The target is a putative ModE family transcriptional regulator from Hyphomicrobiales.

Target sequence: MRLLEMIAEHGSIAAAGRALGMSYRRAWMLVEAMNTGFGRPVVEAQTGGRAGGGARLSDFGTDVVRRYRAIEAAAEAAAAPFLGRLGQVGDT

Starting minibinder: MSSDLYRLAAALNVLAQQAMEALRRGEDREVRNYFRLATIYVEDFGGDRSDFRRLFRRQIRRVGGDDDDVRRLLRMFDRFARRNQ

Modelled complex:
Amino acid sequence: MRLLEMIAEHGSIAAAGRALGMSYRRAWMLVEAMNTGFGRPVVEAQTGGRAGGGARLSDFGTDVVRRYRAIEAAAEAAAAPFLGRLGQVGDT
Amino acid sequence: MSSDLYRLAAALNVLAQQAMEALRRGEDREVRNYFRLATIYVEDFGGDRSDFRRLFRRQIRRVGGDDDDVRRLLRMFDRFARRNQ
């Protein structure tokens, strides 16, 4: 999911992959796996509008990222008792 | 780093809650979307994929509710997991 966010932020699969320390090929494969798994595009290639090509999230892909982050926030709230029990969060 | 496992378990619990709510609304596509998100969470954290099915089934049971809903959601998840292996 970080890959989708980086694509939305950077407008490029290649730039998103670099931000996450992964090759362009691996980033592209993950995008394709998500499109196939959801059965509809979450990432759309965008060329010509930017130097050397770009990408952006579809409307559905934007919704997927928003849901992912809402779930992450709820999960962190649910995990709070365990973090308080450990006495700190600095390891994360 | 060890906190990544706690985050994964919490995320799977929230995902199971959302899937159960979608099931109650009869939104089977949304149920499968939440199963797919759960797969992505496991991939993002580099977790042991062999444990994903057990971990998510556990979270479905912990969410609970009507026994029929739990059984139905587990059946849908089983079908999803089989198709995506």
């Amino acid at each position: 999911m970080r890959l989708l966010e980086m694509i939305a932020e950077h407008g490029s699969i290649a730039a998103a992959g670099r931000a996450l320390g992964m090759s362009y090929r691996r980033a592209w494969m993950l995008v394709e796996a998500m499109n196939t798994g959801f059965g509809r595009p979450v990432v759309e290639a965008q060329t010509g509008g930017r130097a050397g090509g770009g990408a952006r999230l579809s409307d559905f892909g934007t919704d997927v990222v928003r849901r992912y982050r809402a779930i992450e926030a709820a999960a962190e709230a649910a995990a709070a008792p365990f973090l308080g029990r450990l006495g700190q969060v600095g390891d994360t | 780093m060890s906190s990544d496992l706690y985050r994964l378990a919490a995320a799977l619990n929230v995902l199971a809650q959302q899937a159960m709510e979608a099931l109650r609304r009869g939104e089977d596509r949304e149920v499968r979307n939440y199963f797919r998100l759960a797969t992505i969470y496991v991939e993002d954290f580099g977790g042991d994929r062999s444990d994903f099915r057990r971990l998510f089934r556990r979270q479905i049971r912990r969410v609970g509710g009507d026994d029929d809903d739990v059984r139905r959601l587990l059946r849908m998840f089983d079908r999803f997991a089989r198709r995506n292996q």

All structures and binding outcomes here are computed predictions, not measurements.

## Trial 1: Y41F

Tyr41, on the binder's second helix, rests against target Tyr68. What happens when Y41F removes its hydroxyl?

Predicted binding is improved, and this variant becomes the parent, the design on which further mutations are made. Phe41 keeps the Tyr68 contact and also meets target Ile71 and Glu72. A purely nonpolar ring probably settles more easily here.

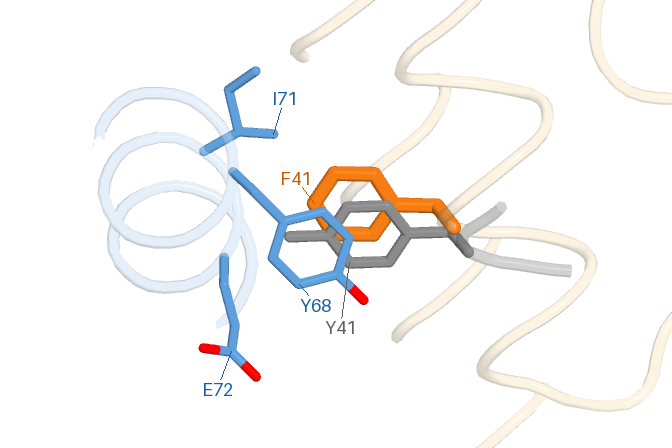
Y41F with target Tyr68, Ile71 and Glu72, showing the old side chain in gray, the new one in orange and target residues in blue. Only one of the repeated predictions is pictured each time, with dashes for its possible hydrogen bonds; the description keeps to bonds found in a majority of the models.

## Trial 2: A10L

On the binder's first helix, Ala10 touches target Ala75. How does the larger side chain of A10L fare?

Predicted binding is essentially unchanged, so Ala10 stays. Leucine extends the contact to target Ala78 and Ala79, but covering more of this alanine-rich surface seems to add little.

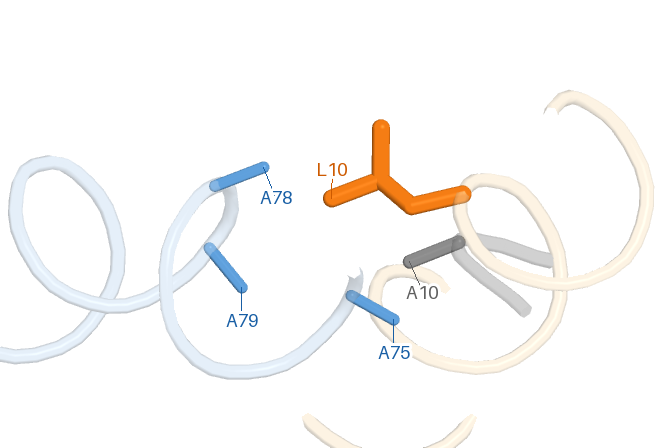
A10L with target Ala75, Ala78 and Ala79.

## Trial 3: S3A

Ser3, early in the binder's first helix, only grazes target Leu83. Does making it nonpolar with S3A matter?

The predicted effect is neutral, and the parent stands. Ala3 does lie against Leu83, though a methyl group may be too small to contribute much.

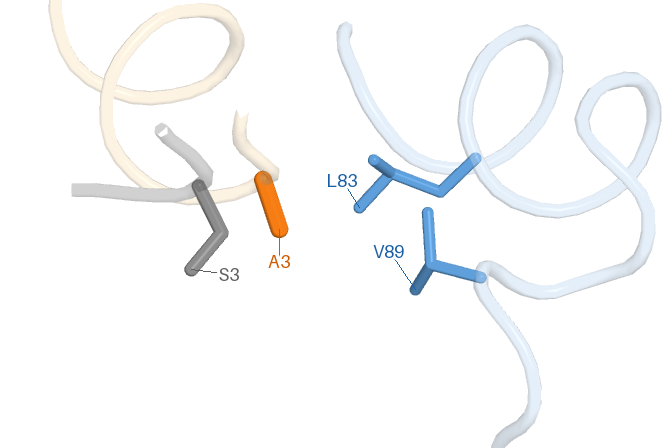
S3A with target Leu83 and Val89.

## Trial 4: Y6M/E43L

Binder Tyr6, on the first helix, leans on target Ala79 and Phe82, while Glu43, on the second, has no lasting target contact. What comes of Y6M/E43L?

The modelled interaction gets weaker, and neither mutation is kept. Neither new side chain holds a contact with the target, and binder Leu37 loses touch with target Tyr68. Losing the ring's packing could contribute, but the two mutations cannot be separated here.

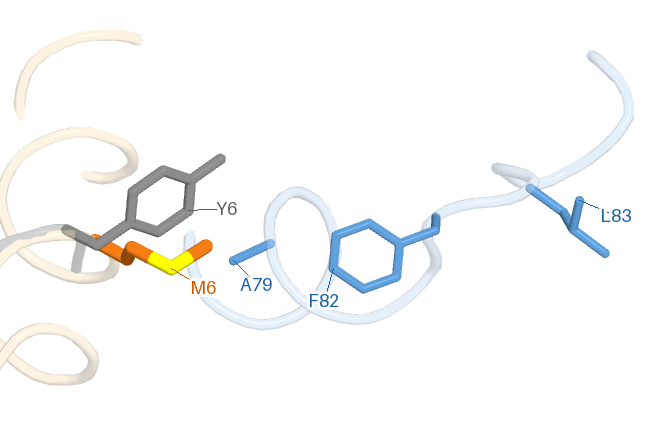
Y6M with target Ala79, Phe82 and Leu83.

## Trial 5: D44L

Asp44, on the binder's second helix, hydrogen-bonds to target Tyr68 and to the backbone of target Met1. What does the nonpolar replacement D44L do?

Predicted binding is greatly reduced, so Asp44 remains. The calculation cannot place this variant reliably, leaving no new contacts to describe. A leucine side chain cannot form hydrogen bonds, which suggests that those of the aspartate help anchor the binder.

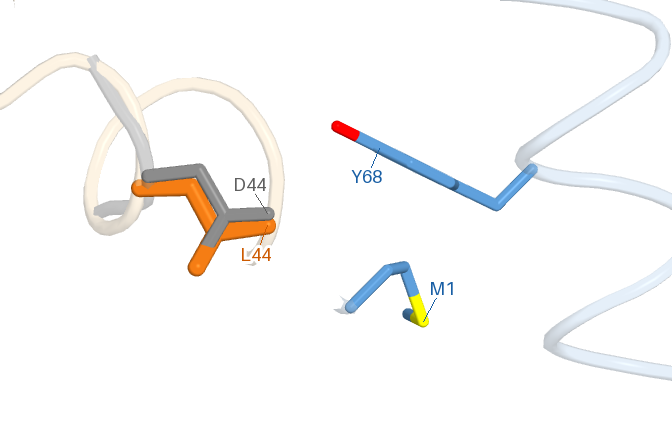
D44L with target Met1 and Tyr68.

## Trial 6: R36V

Binder Arg36, on the second helix, lies over target Gly37 and Phe38 and hydrogen-bonds to the glycine's backbone. How does the short, branched side chain of R36V compare?

Predicted binding is much stronger, and Val36 enters the parent. It touches the same residues without the hydrogen bond. Glycine and phenylalanine probably offer a surface suited to a compact hydrophobic group, which avoids the cost of confining a long, charged chain.

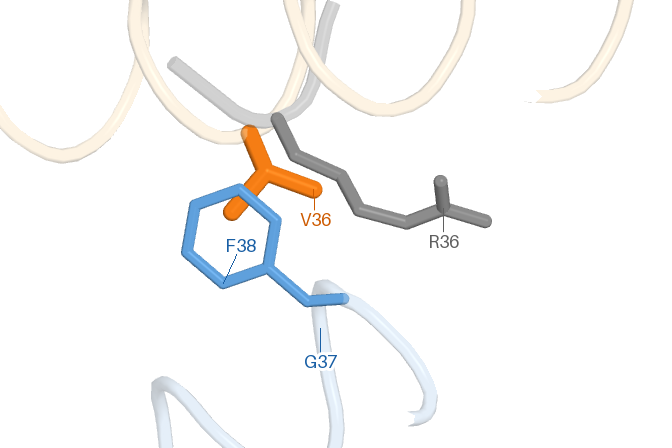
R36V with target Gly37 and Phe38.

## Trial 7: T39R

A turn further along the binder helix, Thr39 makes no sustained contact with the target. What follows from T39R?

The predicted effect is positive, and Arg39 is carried forward. It hydrogen-bonds to the backbone of target Ala33, a reach that plausibly explains the gain. Other contacts shift too: binder Ser3 meets target Leu83, and target Arg67 gains packing from binder Leu37 while losing its hydrogen bond with binder Tyr34.

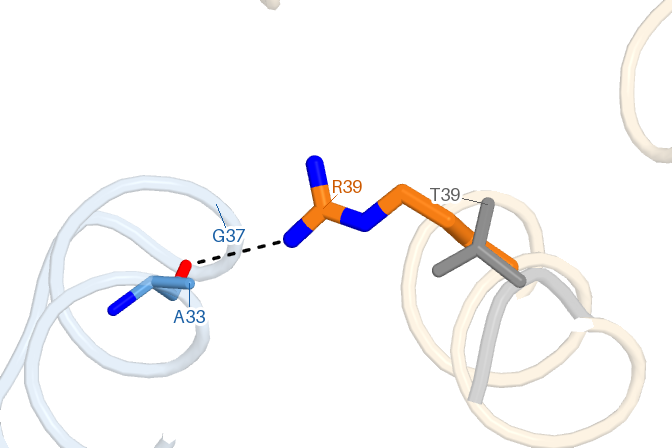
T39R with target Ala33 and Gly37.

## Trial 8: N33E

Asn33, on the binder's second helix, sits against target Phe38. What is the effect of adding length and negative charge with N33E?

The calculation disfavors it, and Asn33 stays. Glu33 touches target Phe38 and Phe60 and forms salt bridges with target Arg40 and Arg67, but binder Glu30 loses its own bridge to Arg67. That loss, and the cost of holding a charge beside aromatic rings, may outweigh the new pairings.

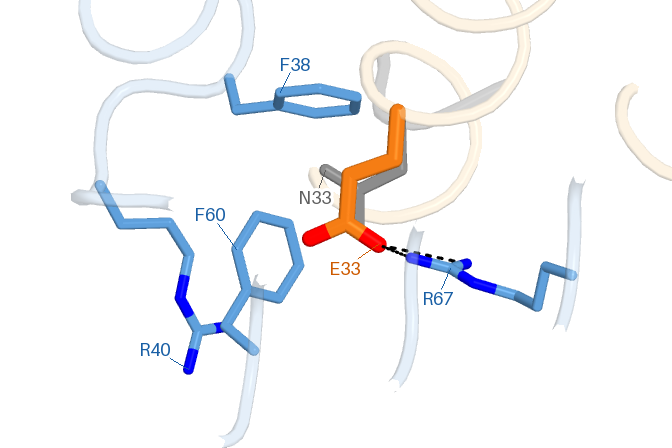
N33E with target Phe38, Arg40, Phe60 and Arg67.

## Trial 9: R32E

Neighboring binder Arg32 just brushes target Gly37. Does reversing its charge with R32E make a difference?

Predicted binding stays about level, and the parent is retained. Glu32 has no persistent target contact, and binder Ser3 slips off target Leu83. Neither contact appears to carry much weight.

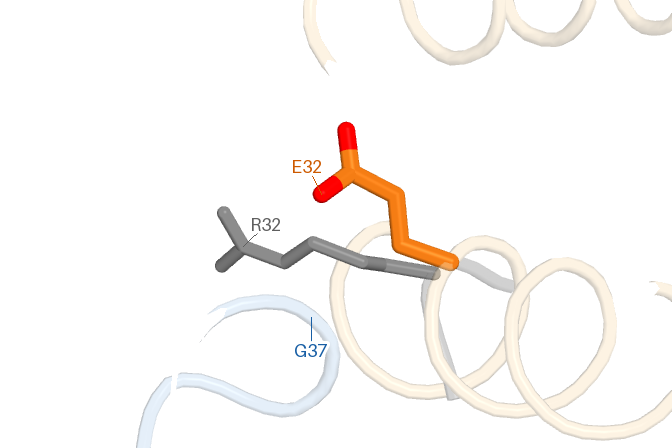
R32E with target Gly37.

## Trial 10: N33R

Binder Asn33 still rests on target Phe38. How does a positive charge, N33R, fare there?

Predicted binding is weaker, so the mutation is dropped. Arg33 contacts target Phe38 and Phe60 but approaches the similarly charged target Arg40, and binder Arg39 loses its hydrogen bond to target Ala33. Repulsion may contribute, although the glutamate result suggests that long, charged side chains of either sign fit poorly.

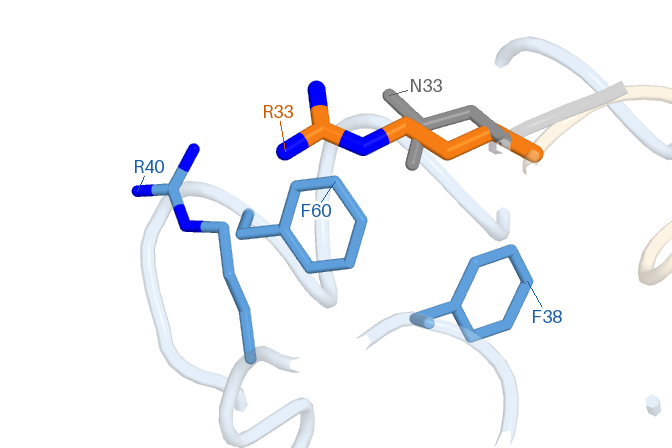
N33R with target Phe38, Arg40 and Phe60.

## Trial 11: Q59F

Gln59, on the binder's third helix, has no regular contact with the target. What does an aromatic ring, Q59F, bring?

The modelled interaction is much the same, and Gln59 remains. Phe59 does not engage the target either, presumably because it lies too far away.

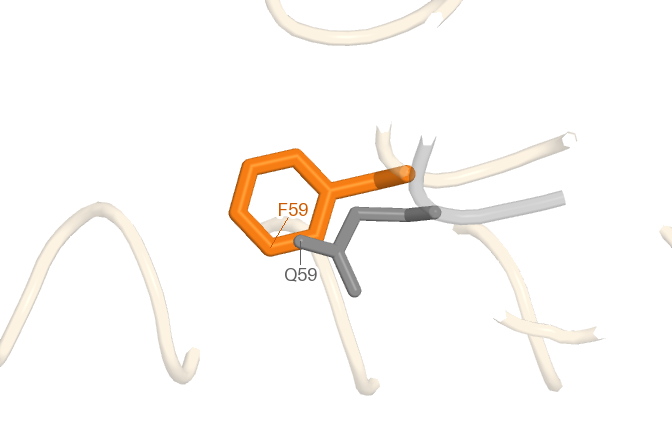
Q59F, with no target residue near enough to be drawn.

## Trial 12: R32Q

Binder Arg32 has only its glancing contact with target Gly37. What if R32Q removes the charge?

Predicted binding is effectively unchanged, and the parent keeps arginine. Gln32 finds no stable partner on the target. With positive, negative and neutral residues faring alike, charge seems unimportant here.

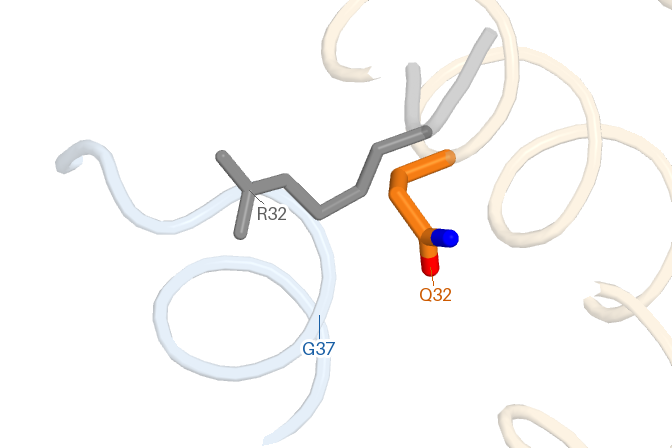
R32Q with target Gly37.

## Trial 13: F41I/N84D

Binder Phe41 lies against target Tyr68, Ile71 and Glu72, while Asn84, on the binder's fourth helix, skims target Gly37. Where does F41I/N84D lead?

The predicted effect is strongly negative, and both mutations are discarded. Ile41 retains only the Tyr68 contact, and Asp84 holds none. Binder Tyr6 also leaves target Ala79, and binder Arg29 nears the like charge of target Arg40. Losing the broad aromatic ring is a likely cause, though this trial does not isolate it.

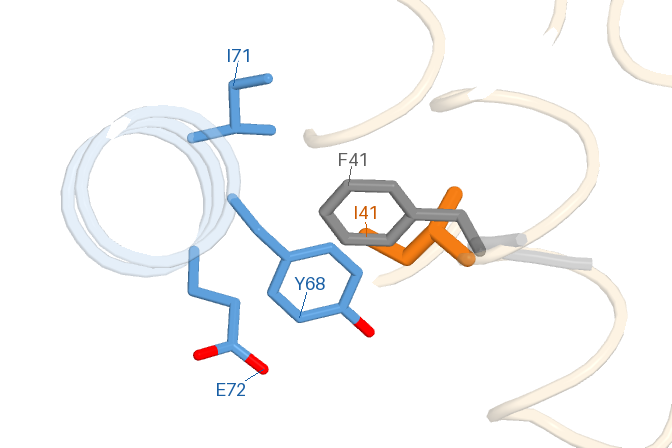
F41I with target Tyr68, Ile71 and Glu72.

## Trial 14: A10F/N33E

Binder Ala10 touches target Ala75, and binder Asn33 touches target Phe38. What happens when A10F/N33E enlarges both?

Predicted binding is reduced, leaving the parent in place. Phe10 spreads across target Ala75, Ala78, Ala79 and Phe82. Glu33 meets target Phe38 and Phe60 and takes over the salt bridge to target Arg67 from binder Glu30. Binder Tyr6 loses target Ala79, and binder Arg29 approaches target Arg40. Since N33E alone is disfavored by the calculation, it may account for the decline, which the added packing does not overcome.

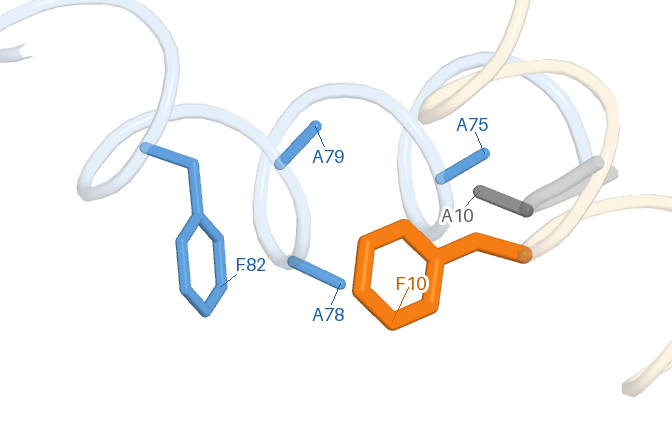
A10F with target Ala75, Ala78, Ala79 and Phe82.

## Trial 15: V36S

Binder Val36 covers target Gly37 and Phe38. How does the small, polar side chain of V36S compare?

The modelled interaction gets weaker, so Val36 stays. Serine touches both residues and hydrogen-bonds to the Gly37 backbone, as arginine does. Valine outranks both without that bond, suggesting that nonpolar packing matters more here.

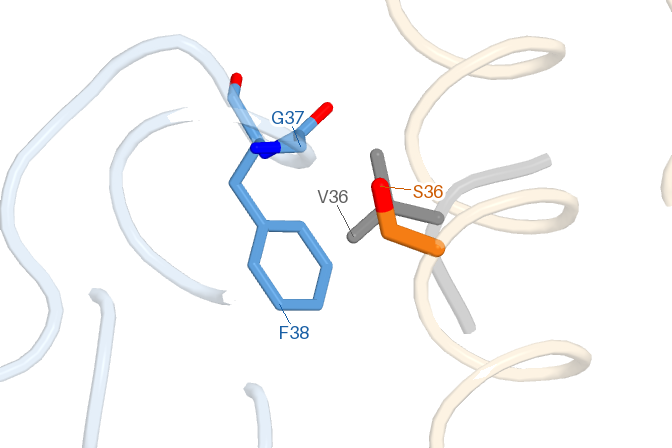
V36S with target Gly37 and Phe38.

## Trial 16: Y6R

The ring of binder Tyr6 contacts target Ala79 and Phe82. What results when Y6R substitutes a charged chain?

The calculation shows no clear preference, and Tyr6 is retained. Arg6 makes no lasting target contact, and binder Ser3 parts from target Leu83. The tyrosine's packing therefore seems to contribute little, so its loss alone is a doubtful explanation for Y6M/E43L.

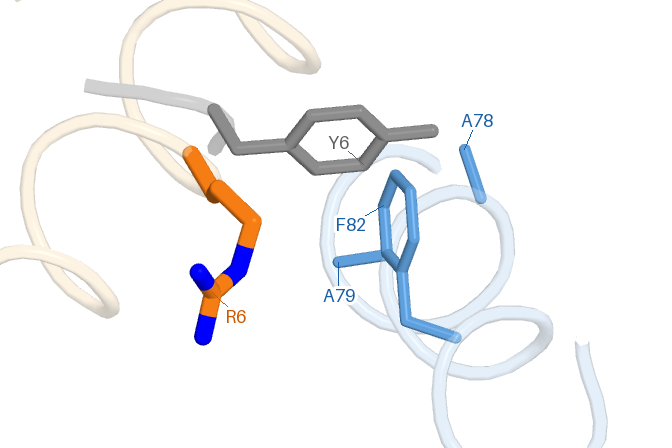
Y6R with target Ala78, Ala79 and Phe82.

## Trial 17: L15M

Leu15, on the binder's first helix, abuts target Ile71. Does the more flexible side chain of L15M change anything?

The predicted effect is about neutral, and Leu15 stays. Methionine keeps the Ile71 contact, so either hydrophobic residue appears adequate.

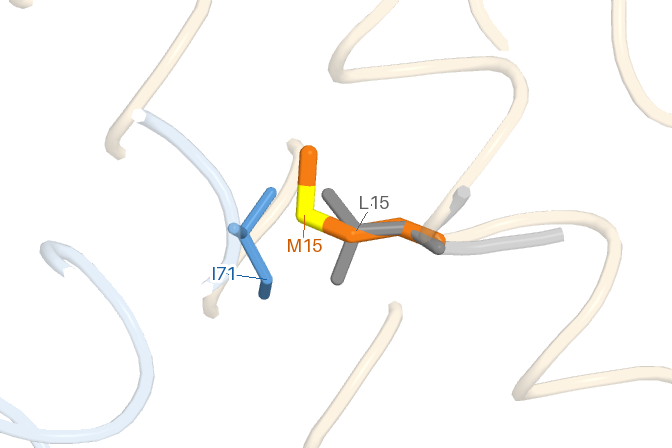
L15M with target Ile71.

## Trial 18: M1S/Y6I

The binder's own Met1, in a loop at its N-terminus, has no settled target contact, while its Tyr6 lies on target Ala79 and Phe82. What does M1S/Y6I do?

Predicted binding is stronger, and both mutations are kept. Ser1 remains unengaged, while Ile6 preserves the tyrosine's contacts and adds target Leu83. Binder Ser3 gives up that leucine, and binder Arg29 moves near target Arg40. A better hydrophobic fit for isoleucine is plausible, but neither mutation is tested alone.

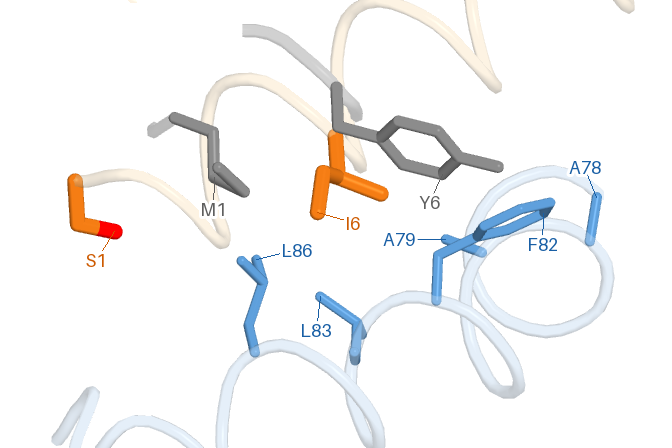
M1S/Y6I with target Ala78, Ala79, Phe82, Leu83 and Leu86.

## What the target wants

The best design overall carries M1S/Y6I/R36V/T39R/Y41F. Its predicted binding is much stronger than that of the start, and its interface is modelled with confidence.

Final sequence: SSSDLIRLAAALNVLAQQAMEALRRGEDREVRNYFVLARIFVEDFGGDRSDFRRLFRRQIRRVGGDDDDVRRLLRMFDRFARRNQ

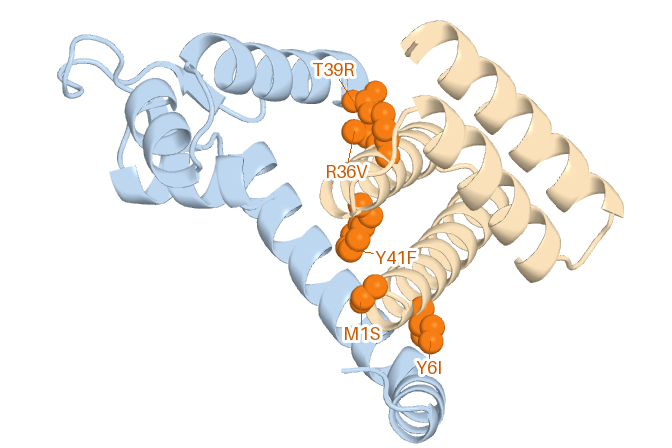
The final complex, with the target in pale blue, the binder in pale orange and side chains that differ from the start as orange spheres.

The predictions favor a second helix that combines hydrophobic packing with polar anchors. It needs a compact nonpolar residue at position 36 over target Gly37 and Phe38, and phenylalanine at 41 against target Tyr68, Ile71 and Glu72. Binder Asp44 supplies hydrogen bonds to target Met1 and Tyr68, while binder Arg39 reaches the backbone of target Ala33. Binder Leu37 and Ile40 add packing and Glu30 pairs with target Arg67, though these positions are never varied.

On the first helix, the favored design places Ile6, introduced together with Ser1, against target Ala79, Phe82 and Leu83. Alanine suffices at binder position 10, and leucine or methionine serves at 15. The mutations tried at 3, 32 and 59 make little predicted difference.

The predictions argue against leucine at binder position 44, polar residues at 36, long charged residues in place of Asn33 and, probably, removing the ring at 41. An added contact, hydrogen bond or salt bridge does not by itself improve predicted binding, so weigh each against its surroundings and whatever it displaces.